User: The target is a DUF6461 domain-containing protein from Agromyces, possibly a single domain of it.

Target: MSGPRVNVHALLEAFGPEAGALPDCYAEGSAASDWPLLVDAFRQTGWVVRWNSDGSPVLAETAASRLADGDSIRVHPTSSVQVNFFDWGEVAFDFDLRELTDQSAADAVCDVITLVGTALGRDVRAFGEGDTNNAALCFSVTDQRIGLRPSTAG

Starting nanobody, numbered sequentially: QVQLVESGGGLVQAGGSLRLSCAASGITGEILKMGWYRQAPGKERELVAGISVGNGRAYYADSVKGRFTISRDNAKNTVYLQMNSLKPEDTAVYYCAARVDDDGIKLYWGQGTQVTVSS

Modelled complex:
Amino acid sequence: MSGPRVNVHALLEAFGPEAGALPDCYAEGSAASDWPLLVDAFRQTGWVVRWNSDGSPVLAETAASRLADGDSIRVHPTSSVQVNFFDWGEVAFDFDLRELTDQSAADAVCDVITLVGTALGRDVRAFGEGDTNNAALCFSVTDQRIGLRPSTAG
Amino acid sequence: QVQLVESGGGLVQAGGSLRLSCAASGITGEILKMGWYRQAPGKERELVAGISVGNGRAYYADSVKGRFTISRDNAKNTVYLQMNSLKPEDTAVYYCAARVDDDGIKLYWGQGTQVTVSS
């Protein structure tokens, strides 16, 4: 049973009119010890999850050290959407706004964000280019809900 | 090819300051993040400070918050690490690093610069 989703047009509008941006996403307050939890959560999906460098399967026990060495995890919630995970002090990731060509693609990205937030028990925030203080898209662990930042007039 | 050139390392007494700089060249893709890792003998390399190029968001490891400041030259692919109130525990090789989107997202490293903090 699926409930209301973030509309793809509203999502793209919230990140701004310029194409080509890779939203800058973080699980707030996360650390290297969270990688095994996240990898275990990925394993419970039907998503394709591989090391970026060599395409090998990701193992929970070794993920943190391999990420610390500079590798990244490529996650495909669908064949047309990829989400790249890497260590940047916190669990960090990005997705490509240009891949969000329909509602199914937007739903896939939001499903990844929700999985990260629920698996780690942490807020997940996605920032657009040039916007340091206000995330355009957030998963709230308190509300168990993903949502867009309201448009501001100034 | 991507090259990262660090400078500014050296020997300093505890409580002192150093400023590291790193210039990136040979970039054919988009730099997403730049930052500084460090590695002390017998320890794993850790991200000390990082900055997101697109939005300016900074990350600091807990051990350096309030003492270190990362900044970026808006005109160039250069980052700086201002290190104040240095402690002997900060002794390490410091590596500039960049995450670049260039037919995949890759992490590039400089050759490293030694920082030694004597008590």

All structures and binding outcomes here are computed, with no experiments behind them.

For the first step, do G54R, N55S, R57F and A58T together tend to improve or spoil binding?

Expert: They are predicted to spoil it badly. In the parent sequence, these CDR2 positions supply a backbone hydrogen bond from G54 to target G130, a hydrogen bond from N55 to target D24, and a salt bridge from R57 to target E90. The variant has no reliable pose, and the blame cannot be divided among four mutations.

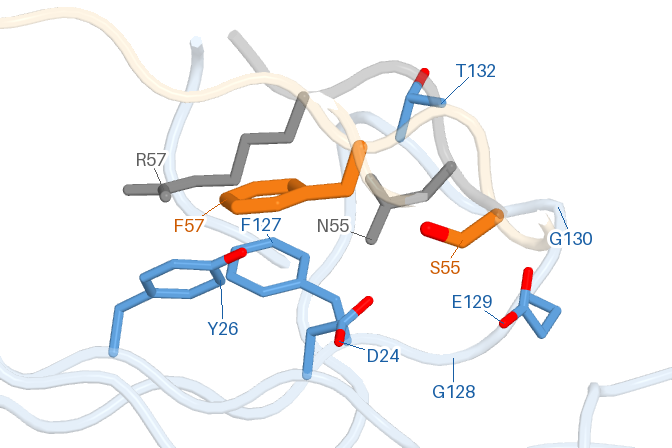
N55S and R57F near target D24, Y26 and F127, with old side chains gray, new ones orange and target residues blue. In every panel, a dashed line is a polar contact in that particular model; only those that persist from model to model count as bonds in the text.

User: Does a variant with N55H, G56S, R57Y and Y59L bind better or worse than the parent sequence?

Expert: Far worse, by prediction, with no dependable placement on the target. N55 and R57 are again replaced, along with Y59, which rests against target G89. Tyrosine cannot supply the positive charge of R57, which may contribute.

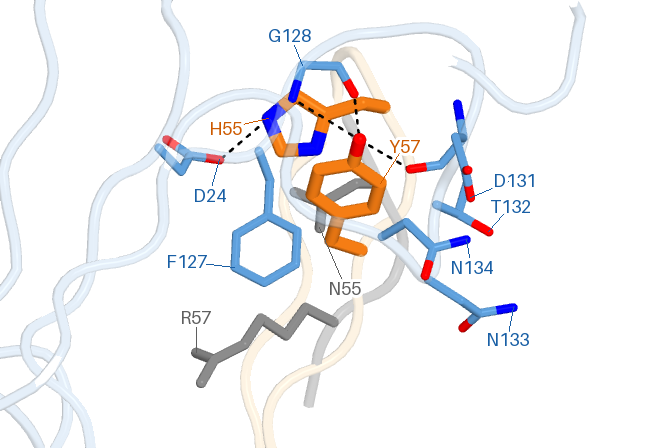
N55H and R57Y with target D24, F127 and T132.

User: I'm tempted to skip the combination K33R, S52A, N55D and R57Y. Would I miss a better binder?

Expert: No, predicted binding falls sharply, and no convincing complex forms. Binder K33, S52 and N55 all make polar contacts with target D24. Alanine removes a hydroxyl and aspartate could repel D24, though neither effect is isolated here.

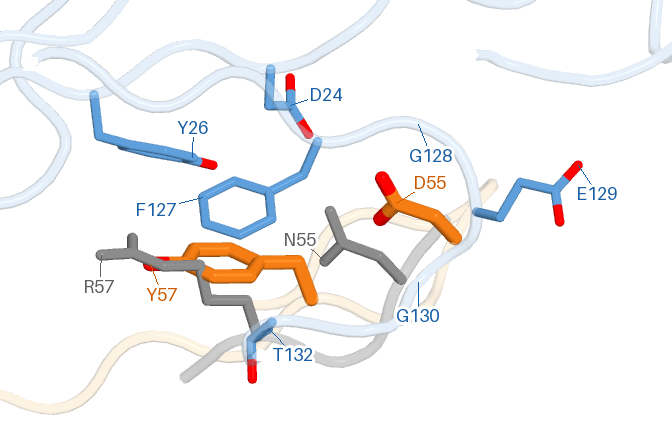
N55D and R57Y beside target D24, Y26 and F127.

User: What is your best estimate for E30R: does it strengthen, weaken or preserve binding?

Expert: It weakens it greatly, by this estimate. In CDR1, E30 only grazes target G20. Arginine hydrogen-bonds to that residue's backbone but sits near target R98, a like charge. Binder D101 gains a salt bridge to R98 while approaching acidic target D96, and binder K33 and R99 lose contacts with target Y26 and W88, respectively. Repulsion and those losses may outweigh the gains.

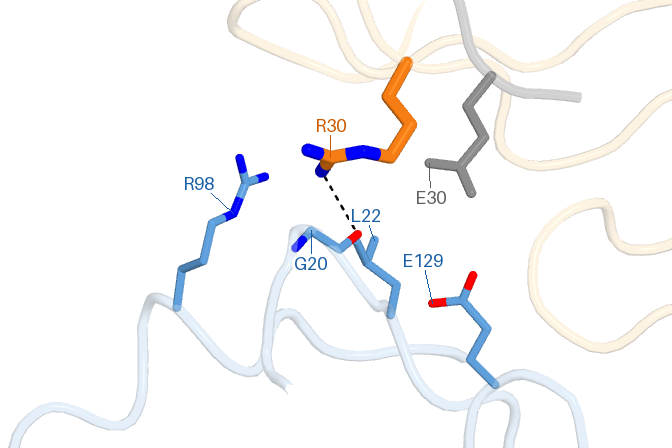
E30R among target G20, L22, R98 and E129.

User: Rate R57N as positive, negative or null for affinity.

Expert: Strongly negative in the prediction. This mutation alone leaves no trustworthy pose. Arginine lays its long side chain against target Y26 and F127 and pairs with E90, while asparagine probably lacks both the reach and the charge.

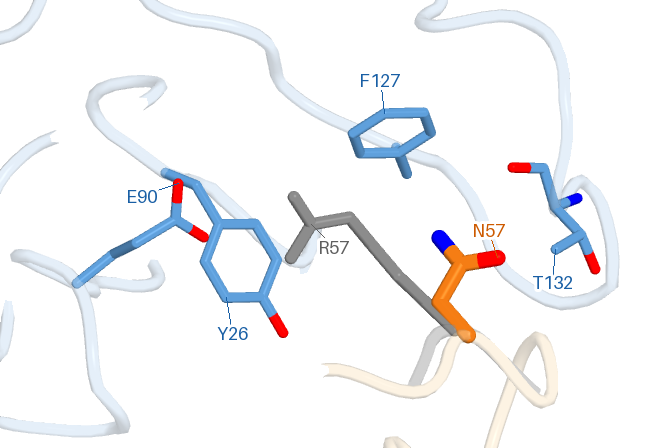
R57N laid onto the parent sequence's pose, with target Y26, E90 and F127.

User: Say whether R57H raises binding.

Expert: It doesn't; it lowers predicted binding. Histidine keeps the packing on target Y26 and F127 and hydrogen-bonds to the backbone of T132. However, the E90 salt bridge disappears, as does binder G54's bond to target G130. Packing alone seems unable to replace arginine's charge pairing.

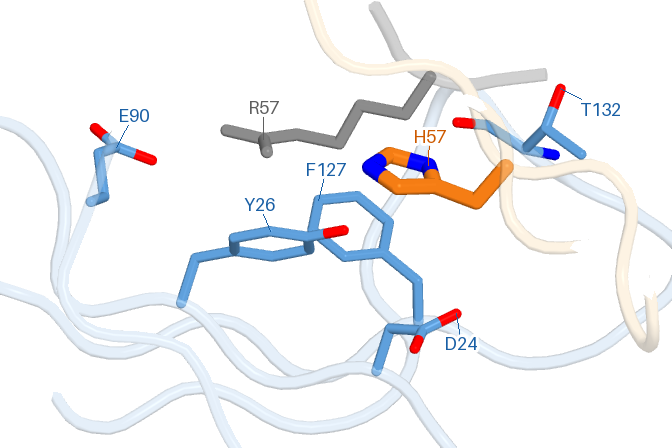
R57H with target Y26, E90, F127 and T132.

User: Does M34I tend to help or harm binding?

Expert: It seems to do neither in the prediction. Both methionine and isoleucine merely brush target W88. Binder L47 gains packing on target G89 while binder I105 loses it on target N84. The parent sequence stays unchanged.

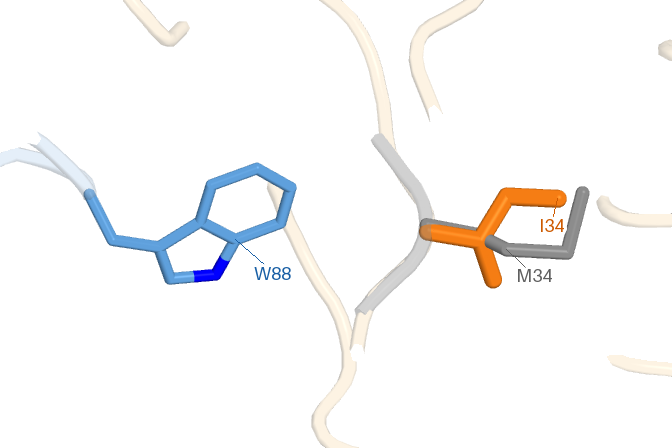
M34I next to target W88.

User: Should I expect better or worse binding from G35S, G54S, Y59F and I105T together?

Expert: Worse; modelled binding drops. Binder S35 scarcely meets the target, while S54 and F59 add packing on target E129 and W88, respectively. In CDR3, the smaller T105 gives up isoleucine's packing on target N84 and backbone hydrogen bond to N52. Binder S52 also loses its bond to target Y26, and R99 its contact with W88. The loss at 105 is a plausible cause, but unproven.

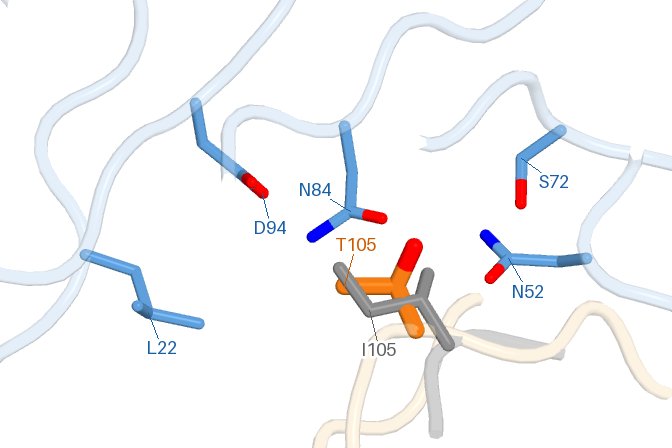
I105T near target N52, S72 and N84.

User: Would dropping I105L from the panel mean missing a better binder?

Expert: Yes, keep it; it is predicted to bind better. Leucine packs against target N52 and makes a backbone hydrogen bond to S72, replacing isoleucine's contacts with N52 and N84. Binder L107 gains a backbone bond to target G70, although binder R99 comes off W88. Leucine's different branching may seat CDR3 more comfortably. This becomes the parent sequence.

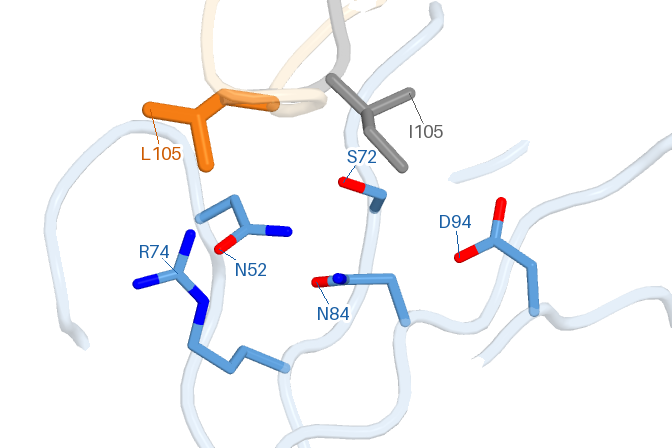
I105L with target N52, S72 and N84.

User: Would you estimate that K33F strengthens, weakens or preserves binding?

Expert: Strengthens, by this estimate, so it is carried forward. In CDR1, lysine forms a salt bridge with target D24, hydrogen-bonds to Y26 and lies against F86 and W88. Phenylalanine keeps only the W88 contact, but binder L32 shifts from target L22 onto W88 too. Binder R45 gains a salt bridge to target D69, N55 replaces S52 in bonding to target Y26, and L105 loses its bond to target S72. Nonpolar packing around the tryptophan may be worth more than lysine's polar contacts.

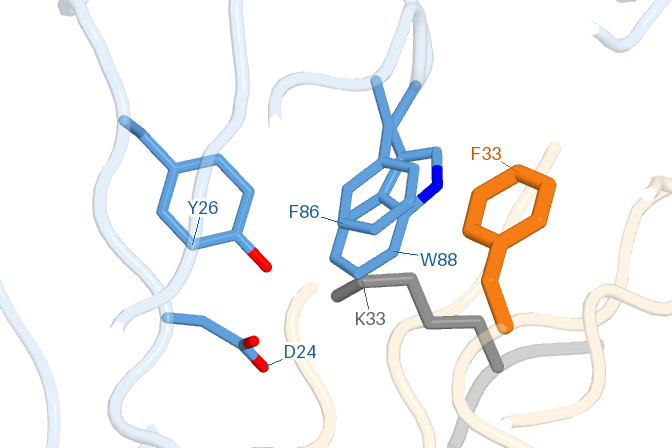
K33F with target D24, Y26, F86 and W88.

User: Is G104V positive, negative or null for affinity?

Expert: Null, most likely. Glycine just skims target N52, and valine only skims N52, S53 and S72. Binder L105 regains its bond to target S72, but predicted binding is about the same, so the mutation is not adopted here.

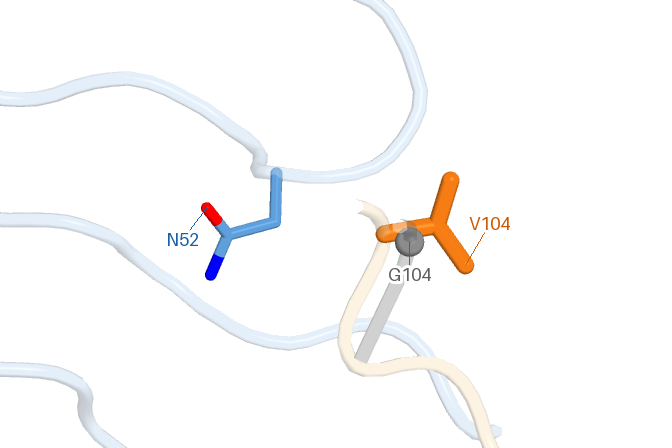
G104V beside target N52.

User: Does R99F raise binding?

Expert: It doesn't; the prediction is far worse, with no settled pose. In CDR3, R99 hydrogen-bonds to the backbone of target G70 and leans on F86. Phenylalanine cannot make that bond, which may matter in this parent sequence.

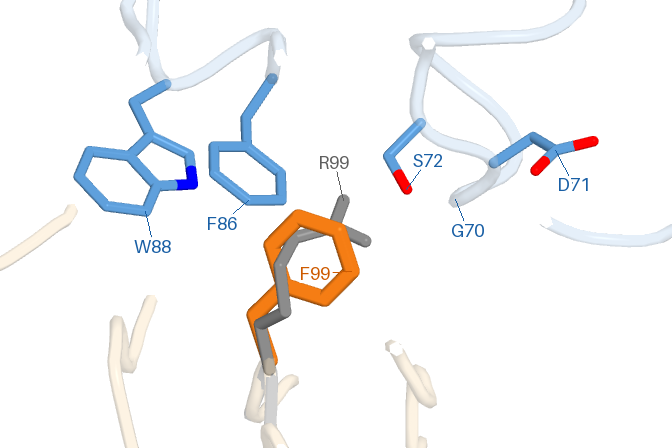
R99F laid onto the parent sequence's pose, near target G70, F86 and W88.

User: Do R57Y, Y59V, L105Q and L107F together improve or spoil binding?

Expert: They are expected to spoil it severely, and no credible complex emerges. The set removes R57, now paired with both E28 and E90 on the target, and alters side chains touching target G89, N84 and G70. The result fits the earlier losses at 57, though any of the four could contribute.

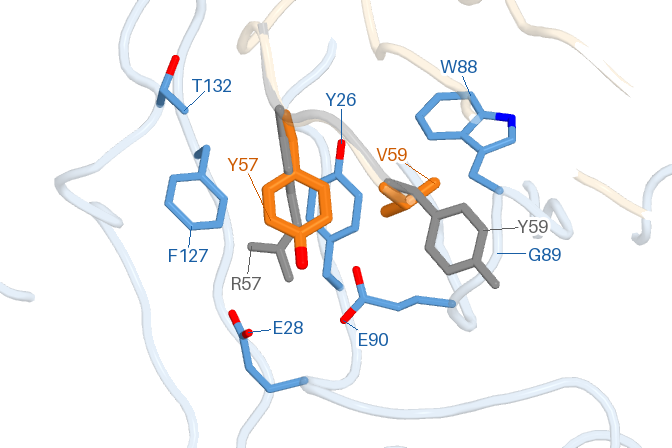
R57Y and Y59V laid onto the parent sequence's pose, with target Y26, E28, G89 and E90.

User: I'm deciding whether to order F33S. Is it better or worse than the parent sequence?

Expert: Much worse, as modelled. Serine still touches target W88, but binder L32 loses its packing there, and binder N55 loses its hydrogen bonds to target D24 and Y26. The large ring may help hold neighboring contacts in place.

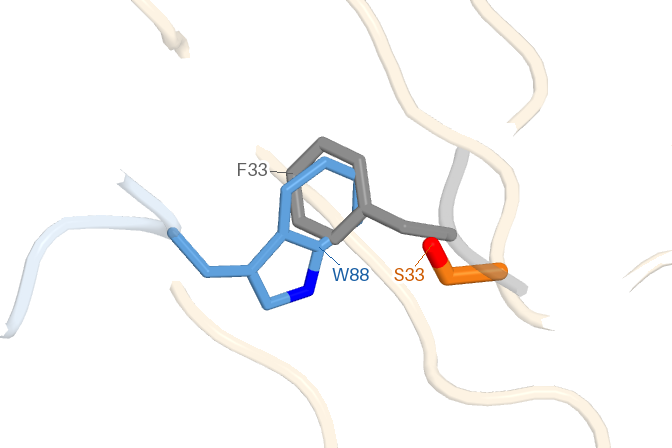
F33S against target W88.

User: If I skip the variant with G54R, R99F, G104V and K106R, do I miss a better binder?

Expert: Yes; predicted binding improves, and it becomes the parent sequence. R54 keeps glycine's backbone bond to target G130 and adds salt bridges to D24 and D94, plus packing on L22. F99 trades arginine's bond to target G70 for packing across S72, F86 and W88. V104 now rests on target S53, while R106 only grazes G70. Binder S52 switches its hydrogen bond from target D24 to Y26, and L105 bonds to target S72 again.

R99F alone fares badly, G104V alone changes little, and G54R appears in an earlier losing set, so context evidently matters. Arginine suits the acidic pair it reaches, but no single mutation can take the credit.

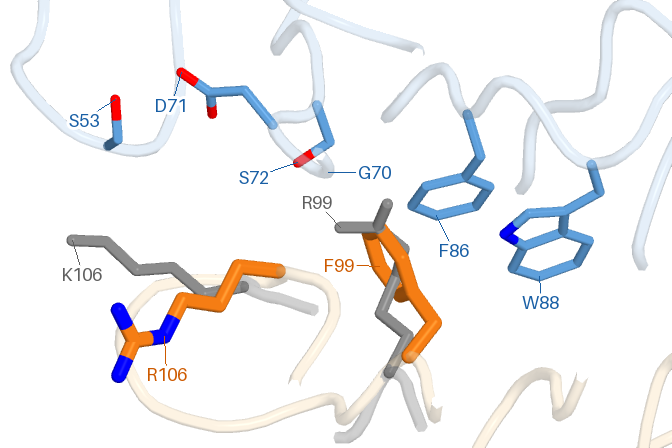
R99F and K106R with target G70, S72, F86 and W88.

User: By your estimate, does F33P strengthen, weaken or preserve binding?

Expert: It weakens it greatly, by this estimate. Proline touches target F86 as well as W88, and binder Y37, S52 and R57 gain contacts. Yet binder L32 leaves W88, as it does with serine at 33, and the bonds from binder R45 to target D69 and from S52 to target Y26 vanish. Proline may constrain the backbone while lacking phenylalanine's broad face.

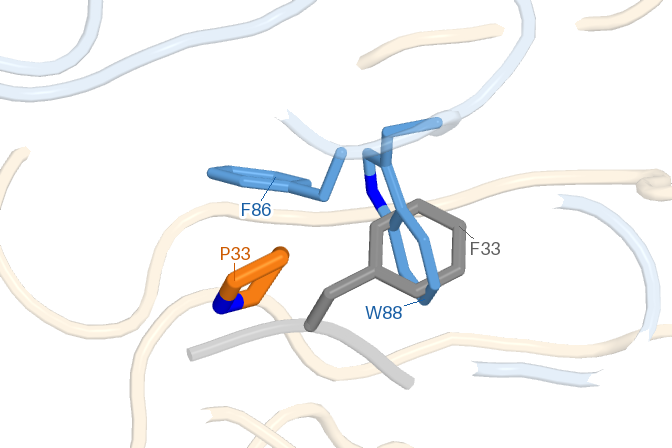
F33P with target F86 and W88.

User: Which design is best overall, and what does this target want?

Expert: The best carries K33F, G54R, R99F, G104V, I105L and K106R. It is predicted to bind far better than the start, with a confidently modelled interface.

Final sequence: QVQLVESGGGLVQAGGSLRLSCAASGITGEILFMGWYRQAPGKERELVAGISVRNGRAYYADSVKGRFTISRDNAKNTVYLQMNSLKPEDTAVYYCAAFVDDDVLRLYWGQGTQVTVSS

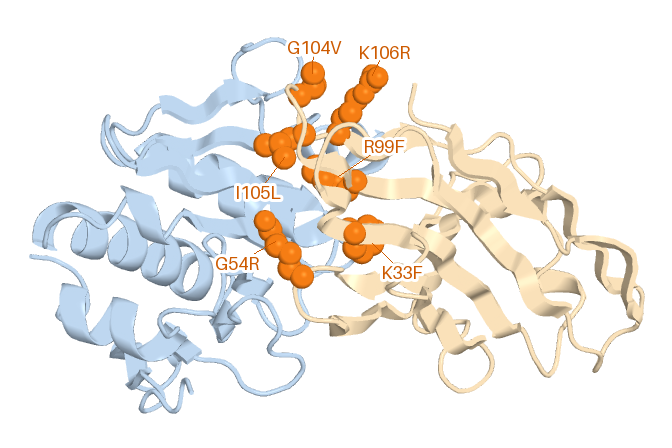
The final complex, with the target pale blue, the binder pale orange and side chains that differ from the start as orange spheres.

The predictions favor nonpolar packing around target W88, supplied by binder L32, F33, L47 and F99. Phenylalanine is the best residue tried at 33, whereas at 99 it is favored only alongside its three companion mutations.

They also favor long, positive side chains in CDR2 facing the target's acids: R57 for E28 and E90 and, in the final combination, R54 for D24 and D94. Between them, binder N55 hydrogen-bonds to target D24 and Y26. In CDR3, leucine is preferred at 105, against target N52 and N84, with backbone bonds from binder 105 and 107 to target S72 and G70.

The predictions argue against replacing R57, putting serine or proline at 33, introducing F99 alone, or placing arginine at 30 near target R98.